# Mutating a nanobody against a HEAT repeat protein

The target was a HEAT repeat protein from Pseudomonadota.

Target sequence: MIARGVPDELLYVPIVISMDPPDFQWSQAICISLASHPHVNVRGNAILGFGHLARTCRRIDAAAVVPLIAAALQDESAYVRGHADDAAGDLLHYLDVRVPGHES

Starting nanobody, numbered sequentially along the chain: EVQLVESGGGLVQPGGSLTLSCAASGFSVSISVMAWYRQAPGKKRELVAGIFEGVPPYYMDSVKGRFTISRDNAKNSVYLQMNSLRAEDTAVYYCARLPGDSPPVSEDYFSWGQGTLVTVSS

Backbone model:
């Protein structure tokens, strides 16, 4: 039942809460929760959200997040892999944090 | 059409309790980020509590241990149980849903209810 016909609201959740985060820890937790979502657009947007948090909050829980981005760089979906590349670039640019598998 | 209708506000003595309700229509609370905000006169609207499936609820520091956010998916409703109320909790309380009706390129990302007034007697 979950992820069948994803409403626009769920697609935008990780983007909105990472671009204008109400609270860093809560926004990060939401993105972590969605990063394994079965729908490629939802999980890809959640992965992109980590890059946004690096920019908007200048912090990330690297121990929790770096493995997720690294796995997303190997995702079956080109959409998710592209967002993982963008997020990894943001972590490097804003935080000087390297993600295994990311080409700088 | 998205609608959020708050209820349960009123006048209460310090140390008292209230339960706020938010009846939602036009979307499912079960897949939404839902929050309670409050605004006292002359102050900025502030995030009080938030709820999303699969993550621990968020609470602002001054309400932790006193307020509890919850959700009833069958009734498509969100609640705020407020215990040990204090004068500083006096505010209009708003139910909010993220994301709003707009694309994420605007500052107004939330859908808001009309608000319900909570007054803790002085």
């Amino acid at each position: 039942m979950i992820a069948r016909g994803v409403p626009d609201e769920l697609l935008y959740v990780p983007i909105v809460i990472s671009m204008d985060p109400p609270d860093f820890q809560w926004s990060q937790a939401i993105c972590i929760s969605l990063a394994s979502h079965p729908h490629v657009n939802v999980r890809g947007n959640a992965i992109l959200g980590f890059g946004h948090l690096a920019r908007t909050c200048r912090r990330i829980d690297a121990a929790a997040v770096v493995p997720l981005i690294a796995a997303a760089l190997q995702d079956e979906s080109a959409y998710v892999r592209g967002h993982a590349d963008d997020a990894a670039g943001d972590l490097l640019h804003y935080l000087d944090v390297r993600v295994p598998g990311h080409e700088s | 059409e998205v609608q959020l209708v708050e209820s349960g506000g009123g006048l209460v003595q310090p140390g008292g309790s209230l339960t706020l309700s938010c009846a939602a229509s036009g979307f499912s609370v079960s897949i939404s980020v839902m929050a309670w905000y409050r605004q006292a006169p002359g102050k900025k609207r502030e995030l009080v509590a938030g709820i999303f499936e699969g993550v621990p609820p968020y609470y602002m520091d001054s309400v932790k241990g006193r307020f509890t956010i919850s959700r009833d998916n069958a009734k498509n409703s969100v609640y705020l149980q407020m215990n040990s109320l204090r004068a500083e909790d006096t505010a209009v309380y708003y139910c909010a849903r993220l994301p709003g009706d707009s694309p994420p390129v605007s500052e107004d990302y939330f859908s808001w209810g009309q608000g319900t007034l909570v007054t803790v007697s002085s």

All structures and rankings here were predicted, and none rested on an experimental measurement.

## Candidate 1: G50D

G50D, in the binder's CDR2, ranked far lower than the starting design and was dropped. Gly50 had lain in slight contact with target Trp26, and the mutant could not be placed reliably on the target. Glycine probably left room for the indole ring, whereas aspartate added both bulk and a charge that would be costly to bury.

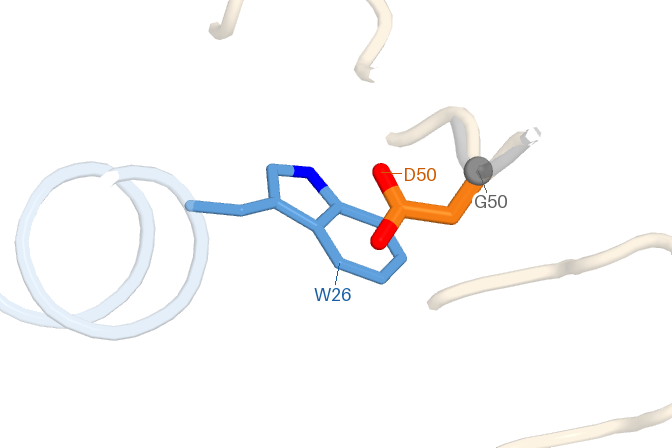
G50D overlaid on the earlier pose beside target Trp26, with the old residue in gray, the new in orange and the target in blue. Dashes in these pictures mark polar contacts in a single prediction; the description keeps to bonds found in a majority of the models.

## Candidate 2: P104F

With P104F in CDR3, the nanobody ranked higher and became the best design so far. Pro104 had rested against target Tyr12 and Val16, while Phe104 only grazed Val16, so these contacts did not explain the gain. Proline restricts the backbone, and its removal may have let the loop settle differently.

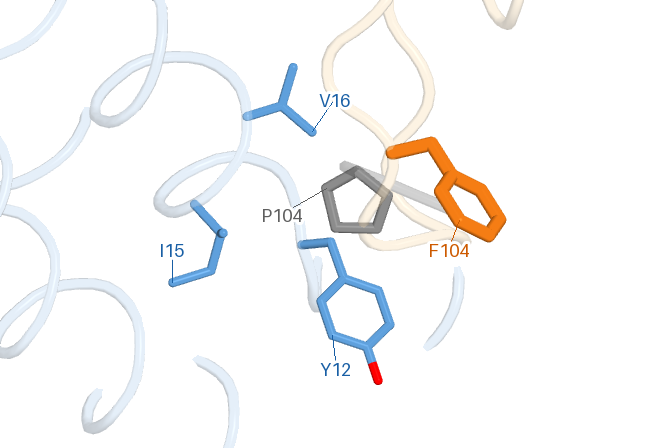
P104F with target Tyr12, Ile15 and Val16.

## Candidate 3: V55Y

Adding V55Y gave a candidate that ranked far lower than the P104F design, and it was discarded. In CDR2, Val55 had fitted against Ala29 and Ile30 on a target helix. With tyrosine there, no dependable binding arrangement emerged. A spot suited to a short, branched side chain may have been too tight for a long aromatic one.

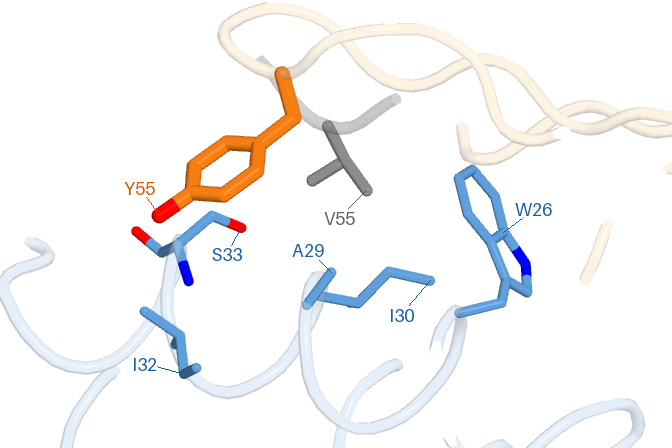
V55Y with target Trp26, Ala29, Ile30, Ile32 and Ser33.

## Candidate 4: F52N

The CDR2 mutation F52N ranked far lower than the best design so far and was not kept. Phe52 had covered target Ile30 and Leu34, hydrophobic residues one helical turn apart, and the mutant's position on the target was uncertain. A small polar amide was probably a poor substitute for the ring's broad nonpolar face.

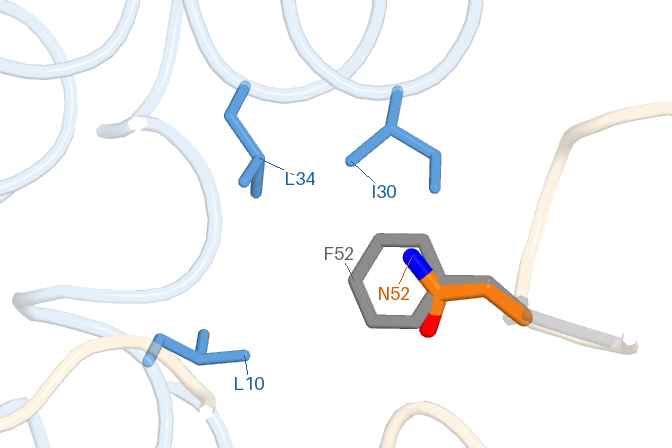
F52N overlaid on the earlier pose, with target Leu10, Ile30 and Leu34.

## Candidate 5: G54S+Y58R

Together, G54S+Y58R left the ranking about unchanged, and neither CDR2 mutation was retained. Gly54 had brushed target Ser33, whereas Ser54 made no consistent contact. Arg58 preserved the tyrosine's packing against target Asp23 and Trp26, reached Gln25 and formed a salt bridge with Asp23. The new charge pair brought no net benefit in this combination, perhaps because both partners had to give up favorable interactions with water.

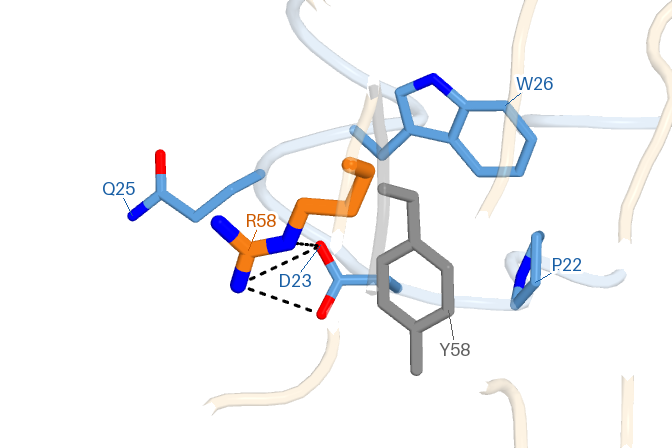
Y58R with target Pro22, Asp23, Gln25 and Trp26.

## Candidate 6: G50L

G50L ranked far lower than the best design so far and was set aside. The binder shifted on the target, and Leu50 found no lasting contact in place of glycine's light touch on target Trp26. Since leucine is uncharged, the aspartate's charge could not account for both results at this position. Lack of room for a side chain was the simpler inference.

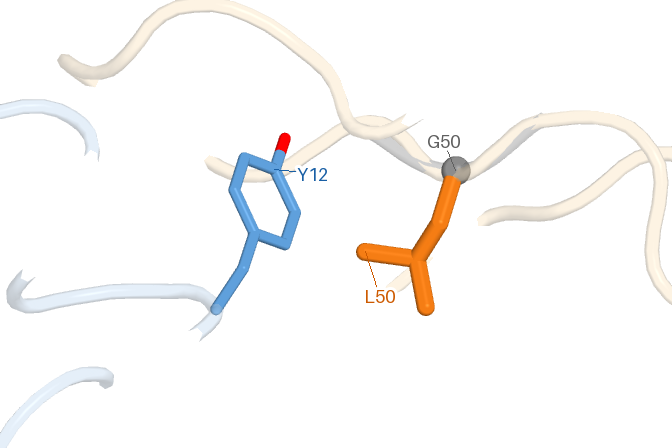
G50L with target Tyr12, the previous binder overlaid on the new pose.

## Candidate 7: F52G

Removing a side chain through F52G sent the candidate far lower in the ranking, so Phe52 stayed. The ring that had lain on target Ile30 and Leu34 was gone, and the complex could not be modelled with confidence. Taken with F52N, this suggested that losing the hydrophobic packing was damaging even when no polar group was introduced.

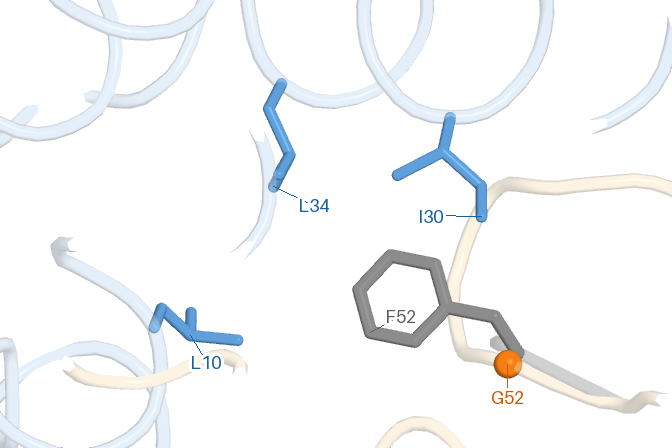
F52G overlaid on the earlier pose, with target Leu10, Ile30 and Leu34.

## Candidate 8: I51V+Y58F

The CDR2 pair I51V+Y58F ranked about level with the best design so far and was not carried forward. Val51, like the isoleucine before it, only skimmed target Trp26. Phe58 lay against target Asp23 and Trp26 as tyrosine had. Trimming a carbon from one side chain and a hydroxyl from the other apparently removed little that the interface used.

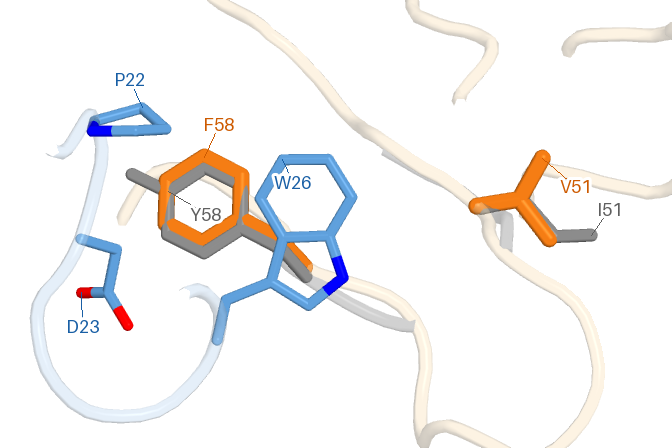
I51V+Y58F with target Pro22, Asp23 and Trp26.

## Candidate 9: F52Y

F52Y ranked lower, and the best design so far kept its phenylalanine. Tyr52 still met target Ile30 and Leu34 and also reached Val13, so lost contacts were not the explanation. Its hydroxyl may have been poorly accommodated among these nonpolar side chains. Keeping an aromatic ring nevertheless cost less than changing to asparagine or glycine.

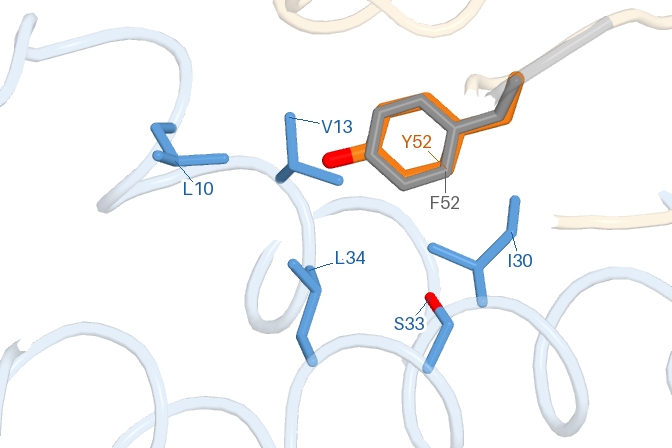
F52Y with target Leu10, Val13, Ile30, Ser33 and Leu34.

## Candidate 10: V105M

The ranking held about steady with V105M in CDR3, and the mutation was not adopted. Neither valine nor the longer, more flexible methionine engaged the target consistently in this comparison, which fitted the neutral result. Elsewhere in the loop, binder Pro99 picked up packing against target Tyr12 without evident benefit.

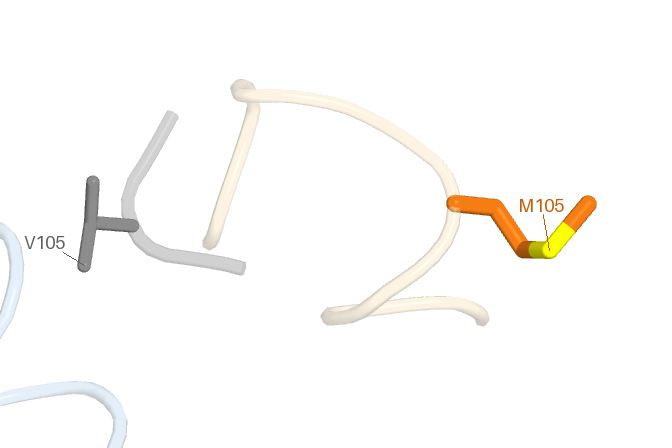
V105M, the previous binder overlaid on the new pose, with no target residue near enough to draw.

## Candidate 11: D101Y

D101Y, in CDR3, ranked lower than the best design so far and was dropped. Asp101 had no regular partner on the target, and Tyr101 made only glancing contact with target Asp8 and Tyr12. The mutation may have exchanged a well-solvated charge for a large ring that found too little surface to cover.

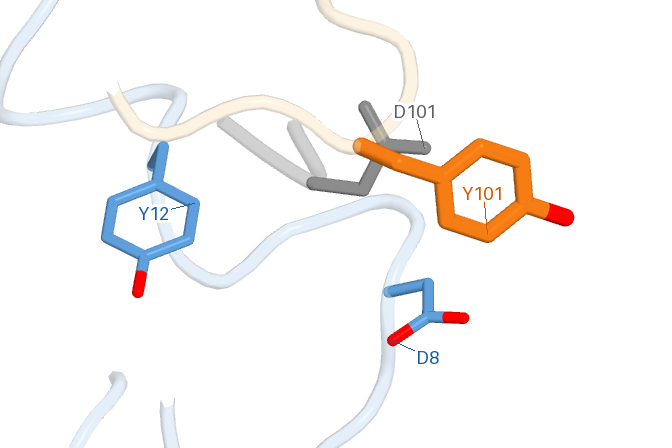
D101Y with target Asp8 and Tyr12.

## Candidate 12: G50L+G100N

A candidate carrying G50L+G100N ranked far lower, and both mutations were discarded. Beforehand, Gly50 in CDR2 had just touched target Trp26, and Gly100 in CDR3 had made no persistent contact. Afterwards, no reliable complex was predicted. G50L alone had already caused a large fall, so this result said little about asparagine at position 100.

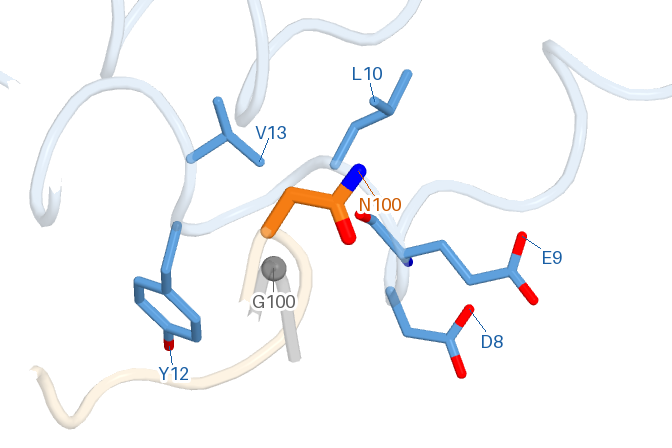
G100N overlaid on the earlier pose, with target Asp8, Glu9, Leu10, Tyr12 and Val13.

## Candidate 13: Y58D

Y58D ranked about the same as the best design so far, which stayed in place. Asp58 maintained contact with target Asp23 and Trp26, despite bringing its negative charge close to that of Asp23, and binder Pro99 gained packing against target Tyr12. Candidates with either charge at position 58 had now ranked level, suggesting that electrostatics mattered little there.

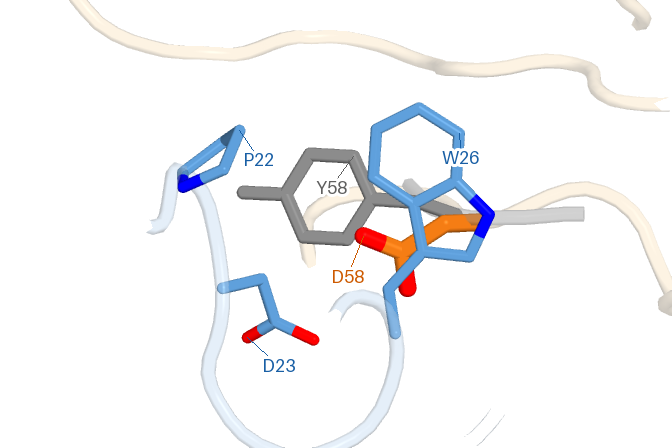
Y58D with target Pro22, Asp23 and Trp26.

## Candidate 14: G100Y

With G100Y, the design ranked lower, so glycine was retained. Neither residue held a stable contact with the target from this CDR3 position, although binder Val105 came to rest against target Tyr12 in the mutant. The contacts did not explain the decline. Possibly the loop needed a backbone shape that glycine adopts more easily than tyrosine.

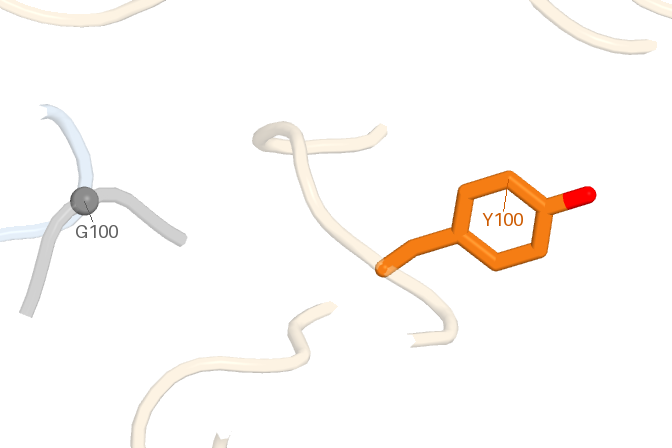
G100Y, the previous binder overlaid on the new pose, with no target residue within drawing range.

## Candidate 15: Y58F

On its own, Y58F made no appreciable difference to the ranking and was not kept. Phenylalanine preserved the packing against target Asp23 and Trp26, while binder Val105 gained contact with target Met19 and Asp20. The tyrosine hydroxyl therefore appeared dispensable, and comparison with candidate 8 implied that I51V had also been roughly neutral.

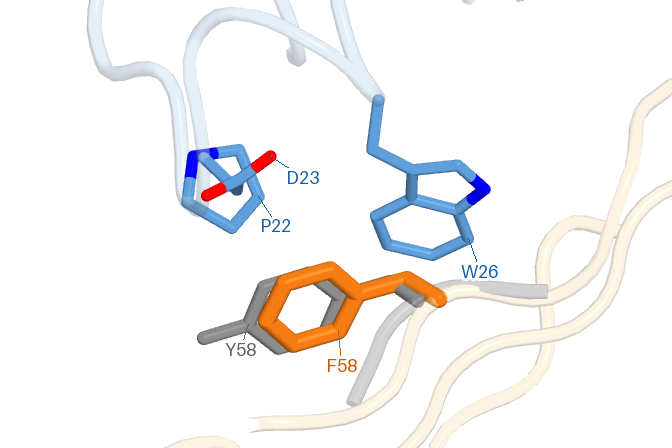
Y58F with target Pro22, Asp23 and Trp26.

## Candidate 16: Y109N+F110W

Y109N+F110W ranked higher, and both CDR3 mutations joined P104F in the best design so far. With P104F alone, neither Tyr109 nor Phe110 had engaged the target steadily. Now Asn109 lay against target Val16 and hydrogen-bonded to Asp20, while Trp110 packed against target Pro22 and Trp26. Binder Pro99 also gained contact with target Tyr12.

An amide can donate a hydrogen bond to a carboxylate, and an indole offers a wide face to neighboring rings. Either could have helped, but the mutations were not tested separately.

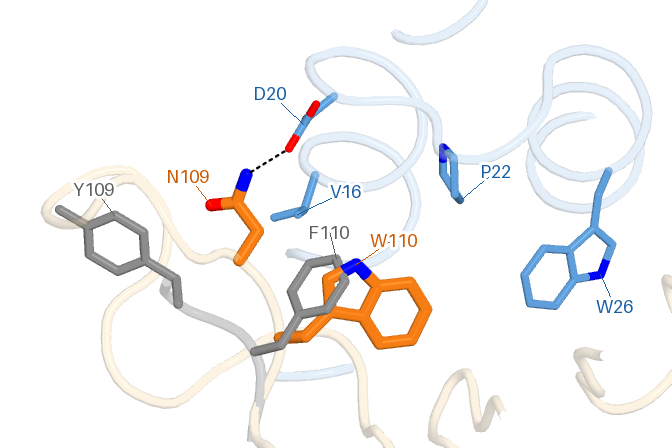
Y109N+F110W with target Val16, Asp20, Pro22 and Trp26, the previous binder overlaid on the new pose.

## Candidate 17: P99N

Adding P99N in CDR3 gave a candidate that ranked higher and took over as the best design so far. Pro99 had packed against target Glu9 and Tyr12, whereas Asn99 merely brushed Val16. Its neighbors, however, gained partners. Binder Gly100 formed a backbone-to-backbone hydrogen bond with target Tyr12, Asp101 met target Asp8, and Pro103 settled against Tyr12.

In exchange, binder Phe52 lost its packing with target Val13, and Phe104 lost that with target Tyr12 and Ile15, contacts present in candidate 16. The gain plausibly came from a loop rearrangement that proline had prevented.

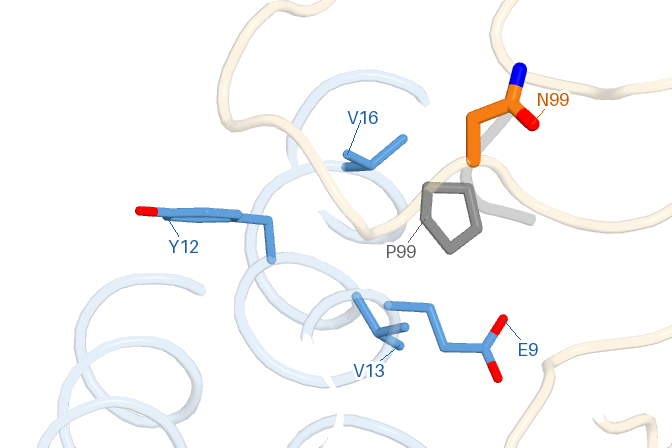
P99N with target Glu9, Tyr12, Val13 and Val16.

## Candidate 18: G54F

G54F in CDR2 ranked about even with the best design so far and was left out. Gly54 had lightly touched target Ser33, and the much larger phenylalanine only grazed Ser33 and Leu34. Binder Asp101 also lost its contact with target Asp8. Position 54 seemed to have room for a ring but little for it to pack against.

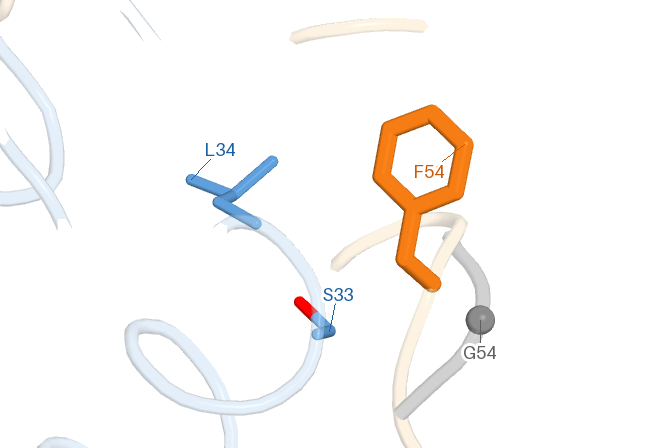
G54F with target Ser33 and Leu34.

## The final design and what the predictions favored

Candidate 17 was the best overall. It carried P99N+P104F+Y109N+F110W, all in CDR3, and ranked far higher than the starting design, with a confidently predicted interface.

Final sequence: EVQLVESGGGLVQPGGSLTLSCAASGFSVSISVMAWYRQAPGKKRELVAGIFEGVPPYYMDSVKGRFTISRDNAKNSVYLQMNSLRAEDTAVYYCARLNGDSPFVSEDNWSWGQGTLVTVSS

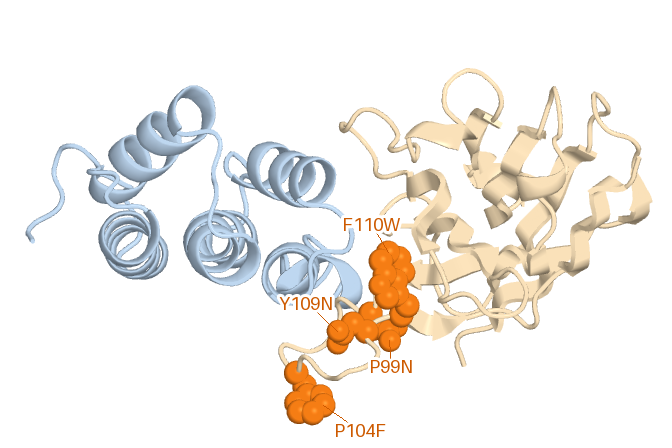
The final complex, with the target in pale blue, the binder in pale orange and side chains that differ from the start as orange spheres.

The predictions favored a binder that covered the hydrophobic faces of the target's helices. In CDR2, that meant phenylalanine at 52 against target Leu10, Ile30 and Leu34, a compact valine at 55 against Ala29 and Ile30, and glycine at 50 beside Trp26. Position 58 also lay in the interface but tolerated aromatic and charged residues. Binder Ile31, Val33, Leu47 and Leu98 supplied further nonpolar packing, although no alternatives were tried there.

In CDR3, the predictions favored asparagine at 99 and phenylalanine at 104 over proline, probably through loop shape. They also favored keeping Gly100, whose backbone bonded to target Tyr12, and Asp101. Asparagine at 109 and tryptophan at 110 were preferred as a pair, offering a hydrogen bond to target Asp20 and an aromatic face to Trp26.

The changes to avoid, by these predictions, were added bulk at 50, a large ring at 55, a smaller or more polar residue at 52, and tyrosine at 100 or 101. New contacts alone did not ensure a higher rank. The favored designs preserved the close hydrophobic fit of CDR2 while changing how CDR3 met the target.